Side-chain fit between a nanobody and a DUF1508 protein

The surface covered by this nanobody lay on a DUF1508 domain-containing protein from Amycolatopsis. It was largely nonpolar, with a helical stretch presenting alanines, leucines and a glutamine, and a neighbouring strand offering branched side chains and an accessible backbone.

Target sequence: MAEPRFELVHISPEQLRGRGYTGSAGKVMWRFLSANNRSLAQSATSFPDAPSCADAVRALRGQLALAEVVTVRDTRGKWLWQLKIAGVAVGVSARSYQRRLHAVNSGNSFRDLAERSPAVSGARVRP

Starting nanobody sequence: QVQLVESGGGLVQPGGSLRLSCAASGFTFRKYVMNWVRQPPGKGLEWVSGISDNGKKTTYADSVEGRFTIIRDNDKKMVYLQMTSLKTEDTAVYYCARYSIVPGVVSKDHEGQGTQVTVSS

Structure prediction before any mutation:
């Protein structure tokens, strides 16, 4: 079993173009992996580089206990969770759920695991 | 202009108590997460405690949990840090900090001038 953890990942220019973005080379996001290496959560935005993304993760980890998990429907009518601090989404679920309770439980699990996760220092960026 | 003004620091013996205050102005206080951070002599900034915008959630560094209490008053635009059972390692300059929360980003964007707390026999 791996340790639940943040990872920094590159967002390819092709993925950005497919979502209406143009030419943003070097964009980075974070994701959070469970002990079985499944993605539970990801950043609500992208970052220009790995240091800025790592700084955002460090800041988020210190404030997770102040966050609320809220649920929303996605475009297919399934449930997503958002992690909100002061009403602003700072993280989102990596997947959608058929049942709202599963989304809520996943969000609470992310907050608890992420609070105790190892620091993101010198983290390698994954594709 | 954003202003955060700390007060209430001083010299206290180990085991003593102090209450720090932070007066906020120049922004919509009730919309922001507030934190206390400190800088011990010769060391970098160390996070101490945080409180949600509506005051319903609080969090503490392991080193102060059970001894310190963060409180806010949104009507008076004040943040407090009630410190008890003070130890010599609590000696530091204490800063009140405003955290900016924008989509996808949590960051500290303002802090006050600080108030000195010295715990010494």
């Amino acid at each position: 079993m791996a340790e639940p953890r943040f990872e920094l990942v590159h967002i390819s220019p092709e993925q950005l173009r497919g979502r209406g973005y143009t030419g943003s080379a070097g964009k980075v996001m974070w994701r959070f992996l469970s002990a079985n290496n499944r993605s539970l959560a990801q950043s609500a935005t992208s970052f220009p580089d790995a240091p800025s993304c790592a700084d955002a993760v460090r800041a988020l980890r210190g404030q997770l206990a102040l966050a609320e998990v809220v649920t929303v429907r996605d475009t297919r009518g399934k449930w997503l969770w958002q992690l909100k601090i002061a009403g602003v989404a700072v993280g989102v679920s990596a997947r959608s759920y058929q049942r709202r309770l599963h989304a809520v439980n996943s969000g609470n699990s992310f907050r608890d695991l992420a609070e105790r996760s190892p620091a993101v220092s010198g983290a390698r960026v994954r594709p | 202009q954003v202003q955060l003004v700390e007060s209430g620091g001083g010299l206290v013996q180990p085991g003593g108590s102090l209450r720090l205050s932070c007066a906020a102005s120049g922004f919509t206080f009730r919309k922001y997460v507030m934190n206390w951070v400190r800088q011990p002599p010769g060391k970098g900034l160390e996070w101490v405690s945080g409180i949600s915008d509506n005051g319903k959630k609080t969090t503490y560094a392991d080193s102060v949990e059970g001894r310190f209490t963060i409180i806010r008053d949104n009507d008076k635009k004040m943040v407090y840090l009630q410190m008890t059972s003070l130890k010599t390692e609590d000696t530091a300059v204490y800063y009140c900090a405003r955290y900016s929360i924008v989509p996808g980003v949590v960051s500290k964007d303002h802090e006050g001038q600080g108030t000195q707390v010295t715990v010494s026999s």

Nothing was measured in a laboratory: the structures were computed, and every effect was judged from the predicted interface. Residues are numbered sequentially along each chain, not by an antibody scheme.

In the starting model, nanobody residues N35, Y99 and V106 gathered around target Q63, while K57 and T59 lay against target L66 and D53 against target A86. The nanobody's third hypervariable loop also reached target F47, I85, V88 and A89. Each variant was compared with the working design, the best sequence up to that point.

The first design changed N to Q at position 35, and what this did, in the prediction, was reduce binding sharply. Nanobody N35 had formed a hydrogen bond with target Q63, whereas the variant could not be placed reliably on the target. Glutamine carries the same amide one methylene farther out, which suggests that reach mattered as well as chemistry.

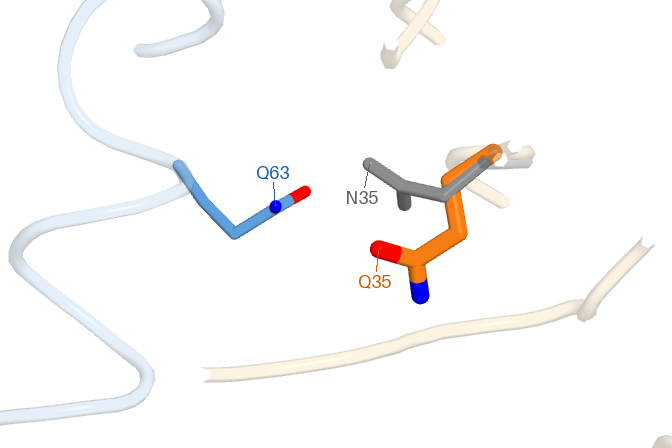
N to Q at position 35, overlaid on the earlier pose, with the old side chain gray, the new one orange and target Q63 blue. Each close-up shows one of several predicted models, with close polar atoms joined by dashes; some don't hold up in repeat predictions, and the text doesn't count them.

I to L at position 101, when placed in the working design, shifted predicted binding very unfavorably. The isoleucine had rested against target I85 and V88, and with leucine no dependable arrangement emerged. The two are isomers, so the likely cause was shape: leucine branches one carbon farther from the backbone.

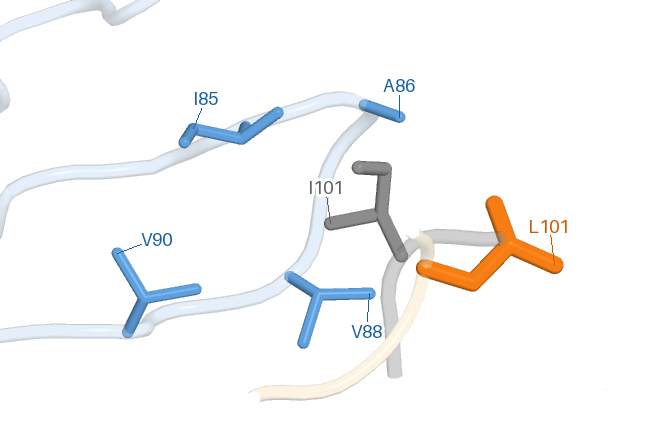
I to L at position 101, with target I85, A86, V88 and V90.

T to Y at position 59, within the nanobody's binding region, strongly disfavored modelled binding. The threonine had fitted against target A65 and L66, but the tyrosine variant had no well-defined position on the target. A phenol ring was probably too bulky to lie so near the helix.

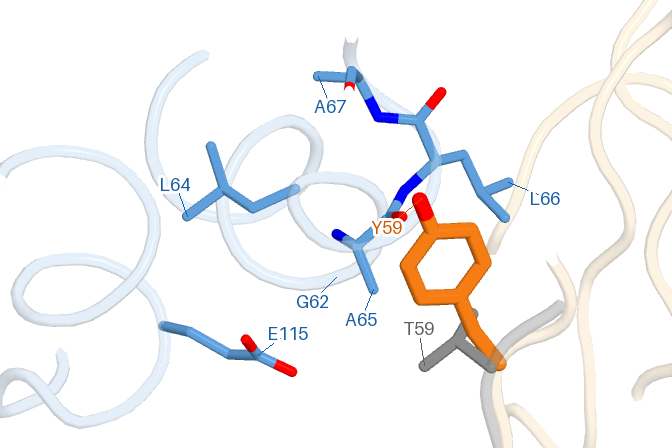
T to Y at position 59, overlaid on the earlier pose beside target A65, L66 and their neighbours.

The variant with K to N at position 57 looked, by computation, like a worse binder than the working design. The lysine had touched target L66 and E68 and hydrogen-bonded to the backbone of A67, despite lying near the positive charge of target R111. Asparagine removed that like-charge pairing, yet left the complex uncertain, perhaps because it was too short to reach the same partners.

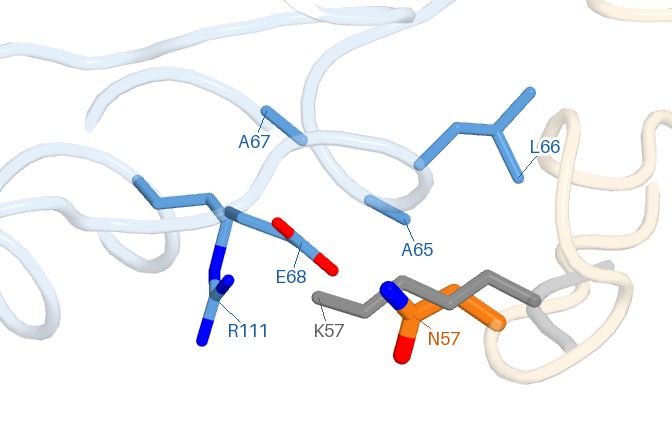
K to N at position 57, with target A65, L66, A67, E68 and R111.

With S to G at position 52, predicted binding came out about equal to that of the working design. Serine and glycine alike only grazed target L66, so the hydroxyl group apparently contributed little. The substitution was not carried forward.

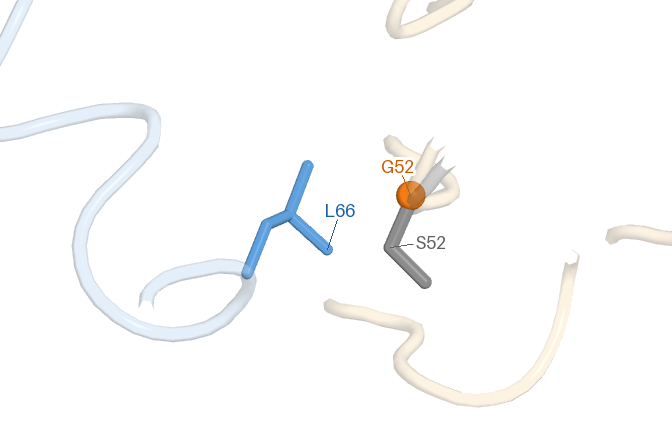
S to G at position 52, with target L66.

The effect of G to V at position 50 was a steep fall in computed binding. The glycine had made only glancing contact with target L66, and the valine variant found no convincing placement. Glycine may have served by leaving room for the target to approach, a role that few visible contacts would reveal.

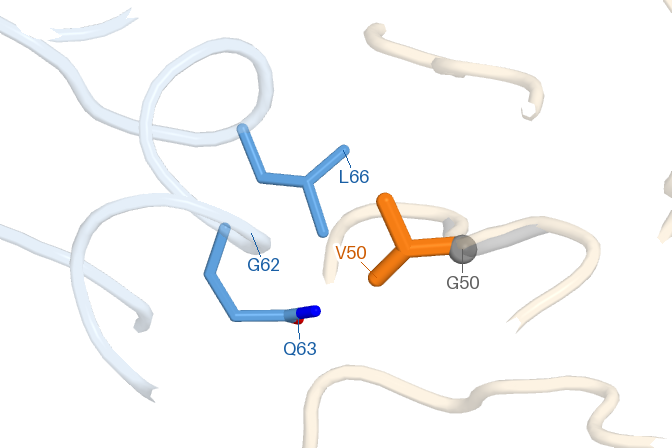
G to V at position 50, overlaid on the earlier pose with target G62, Q63 and L66.

N to H at position 35, introduced into the working design, moved predicted binding far in the unfavorable direction. The model was too uncertain to show any replacement for the hydrogen bond to target Q63. Histidine, like glutamine, can donate and accept hydrogen bonds, so the two results pointed to a need for asparagine's smaller size and particular geometry.

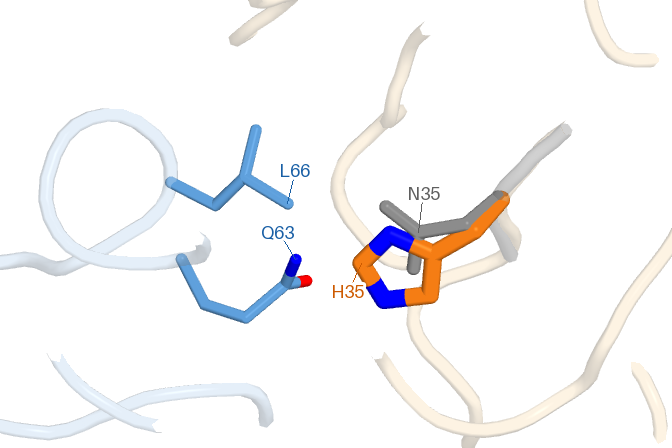
N to H at position 35, overlaid on the earlier pose with target Q63 and L66.

Within the binding region, K to R at position 57 favored modelled binding. Arginine kept the contact with target L66 and the hydrogen bond to the A67 backbone, gave up the packing against E68, and added a hydrogen bond to the A65 backbone. Target R111 remained close. A long side chain ending in a guanidinium group can bridge backbone carbonyls, which plausibly explains why arginine ranked above lysine and the short asparagine below it. R57 entered the working design.

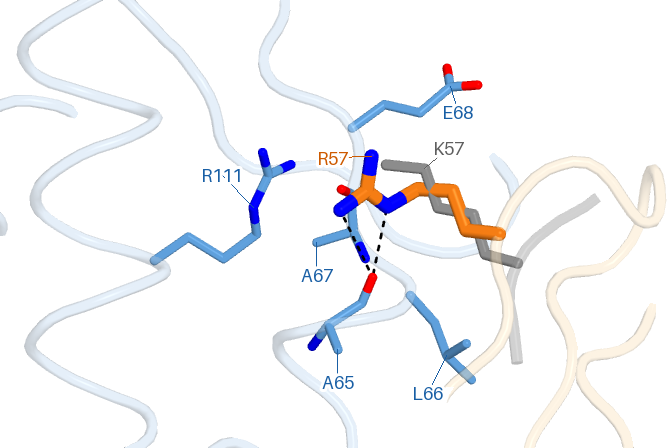
K to R at position 57, with target A65, L66, A67, E68 and R111.

The design with G to M at position 104 appeared in the prediction to be a far worse binder than the new working design. The glycine had joined target A89 through a hydrogen bond between backbones, while methionine yielded no trustworthy complex. Such pairing draws two chains close together, and a side chain may have obstructed it or altered the bend of the loop.

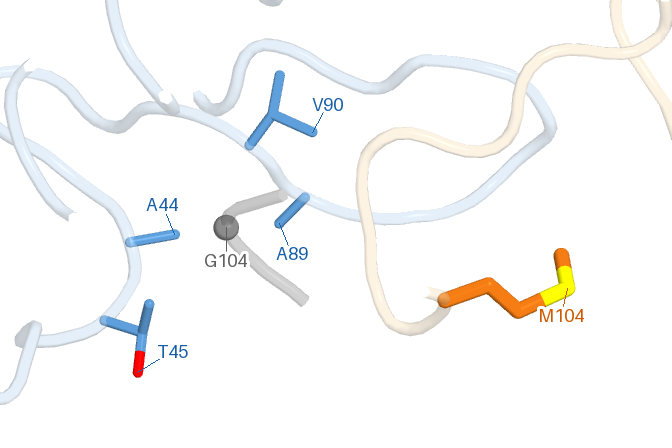
G to M at position 104, overlaid on the earlier pose with target A44, T45, A89 and V90.

With T to Y at position 59, now alongside R57, computed binding came out much weaker than for the working design. The threonine's packing against target A65 and L66 again gave way to an unresolved interface. The nearby arginine evidently did nothing to accommodate the ring.

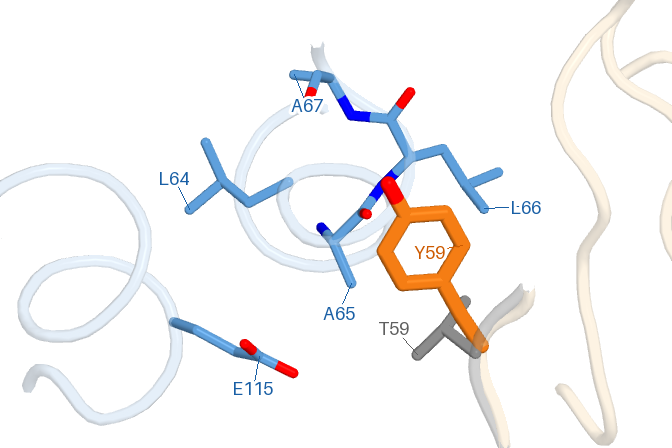
T to Y at position 59, overlaid on the earlier pose with target L64, A65, L66, A67 and E115.

What T to I at position 58 did was lower predicted binding. Both residues merely brushed target L66, and nanobody R57 even gained packing against target A67. The contacts did not explain the decline, and T58 was retained.

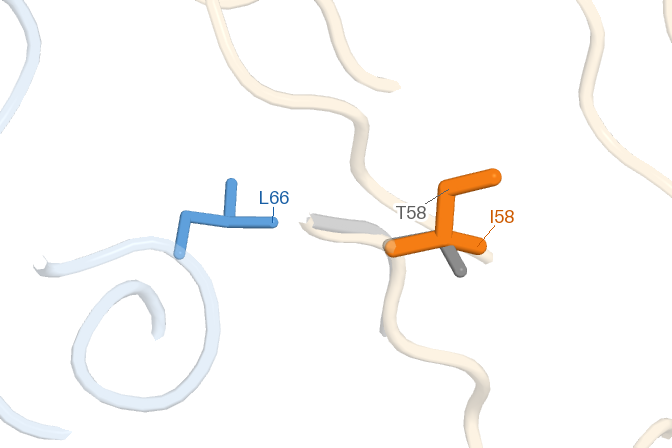
T to I at position 58, with target L66.

V to L at position 106, once placed in the working design, shifted expected binding steeply downward. The valine had nestled against target A59 and Q63, but the leucine variant could not be positioned with confidence. The space beside the helix seemed to suit a compact side chain, with little allowance for another carbon.

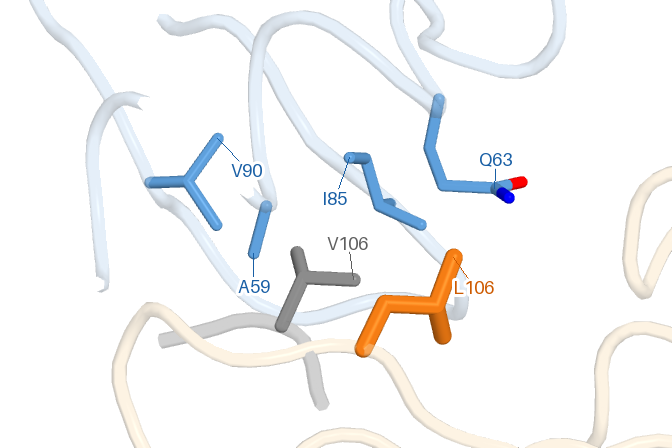
V to L at position 106, with target A59, Q63, I85 and V90.

I to V at position 101, in the nanobody's binding loop, favored predicted binding. Valine lay against target I85 and V88 just as isoleucine had, and nanobody V105 regained a contact with target F47 that was present at the start but absent from the working design. Unlike leucine, valine preserves the branch next to the backbone, and its smaller size may have let the loop settle more closely. V101 joined R57 in the working design.

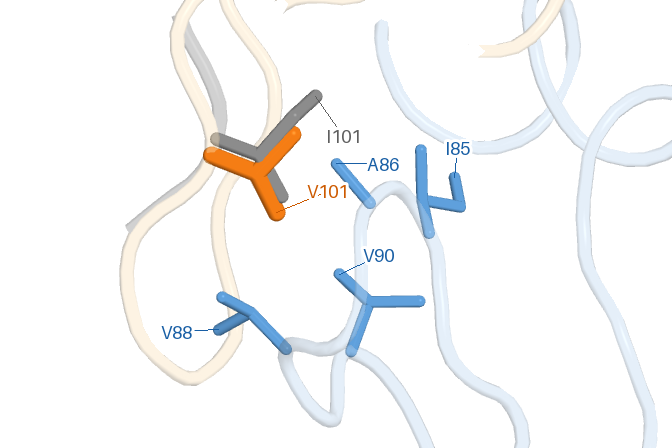
I to V at position 101, with target I85, A86, V88 and V90.

The variant with T to F at position 59 looked, as modelled, like a much poorer binder than the working design. Where threonine had met target A65 and L66, no reliable interface remained. Since phenylalanine lacks tyrosine's hydroxyl, the bulky ring they share was the likelier difficulty.

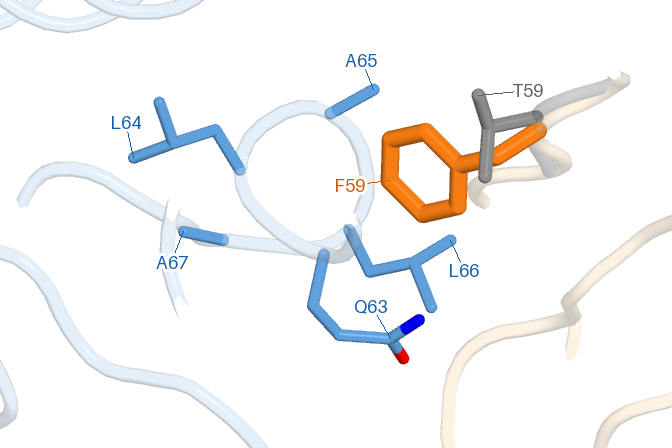
T to F at position 59, overlaid on the earlier pose with target Q63 through A67.

With G to R at position 50, predicted binding came out far weaker than for the working design. Glycine had sat at the fringe of target L66, and arginine left the nanobody's placement in doubt. A long, charged residue thus fared much like the nonpolar valine, implying a shortage of space.

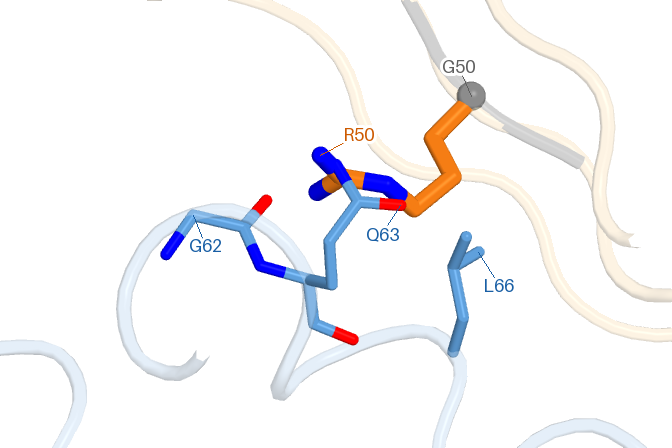
G to R at position 50, overlaid on the earlier pose with target G62, Q63 and L66.

The best design overall combined K to R at position 57 with I to V at position 101. Its interface was modelled with confidence, and it ranked far above the start in predicted binding.

Final nanobody sequence: QVQLVESGGGLVQPGGSLRLSCAASGFTFRKYVMNWVRQPPGKGLEWVSGISDNGKRTTYADSVEGRFTIIRDNDKKMVYLQMTSLKTEDTAVYYCARYSVVPGVVSKDHEGQGTQVTVSS

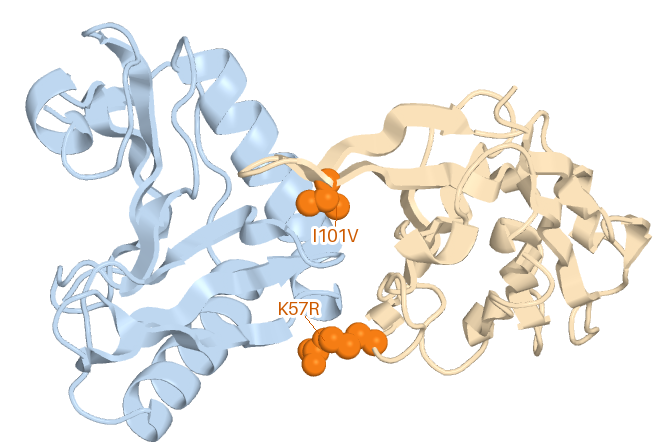
The final complex, with the target pale blue, the nanobody pale orange and the side chains of nanobody R57 and V101 as orange spheres.

Taken together, the predictions favored a close fit of mostly compact residues, secured by well-placed hydrogen bonds. Along the target's helical stretch, they preferred a nanobody with asparagine at 35 to meet target Q63, arginine at 57 to reach the backbone of target A65 and A67, threonine at 59 against target A65 and L66, and valine at 106 against target A59, L60 and Q63. Along the strand, they preferred a small, beta-branched residue at 101 for target I85 and V88, and glycine at 104 for backbone pairing with target A89. Nanobody D53, Y99, P103 and V105 also made contacts but were never varied.

The substitutions to avoid, on this evidence, were side chains in place of glycine at 50 or 104, larger polar residues at 35, aromatic rings at 59 and leucine at 101 or 106. Asparagine at 57 and isoleucine at 58 carried smaller predicted penalties. Among the positions examined, only 57 rewarded a larger side chain, and there it supplied an added hydrogen bond to the target's backbone.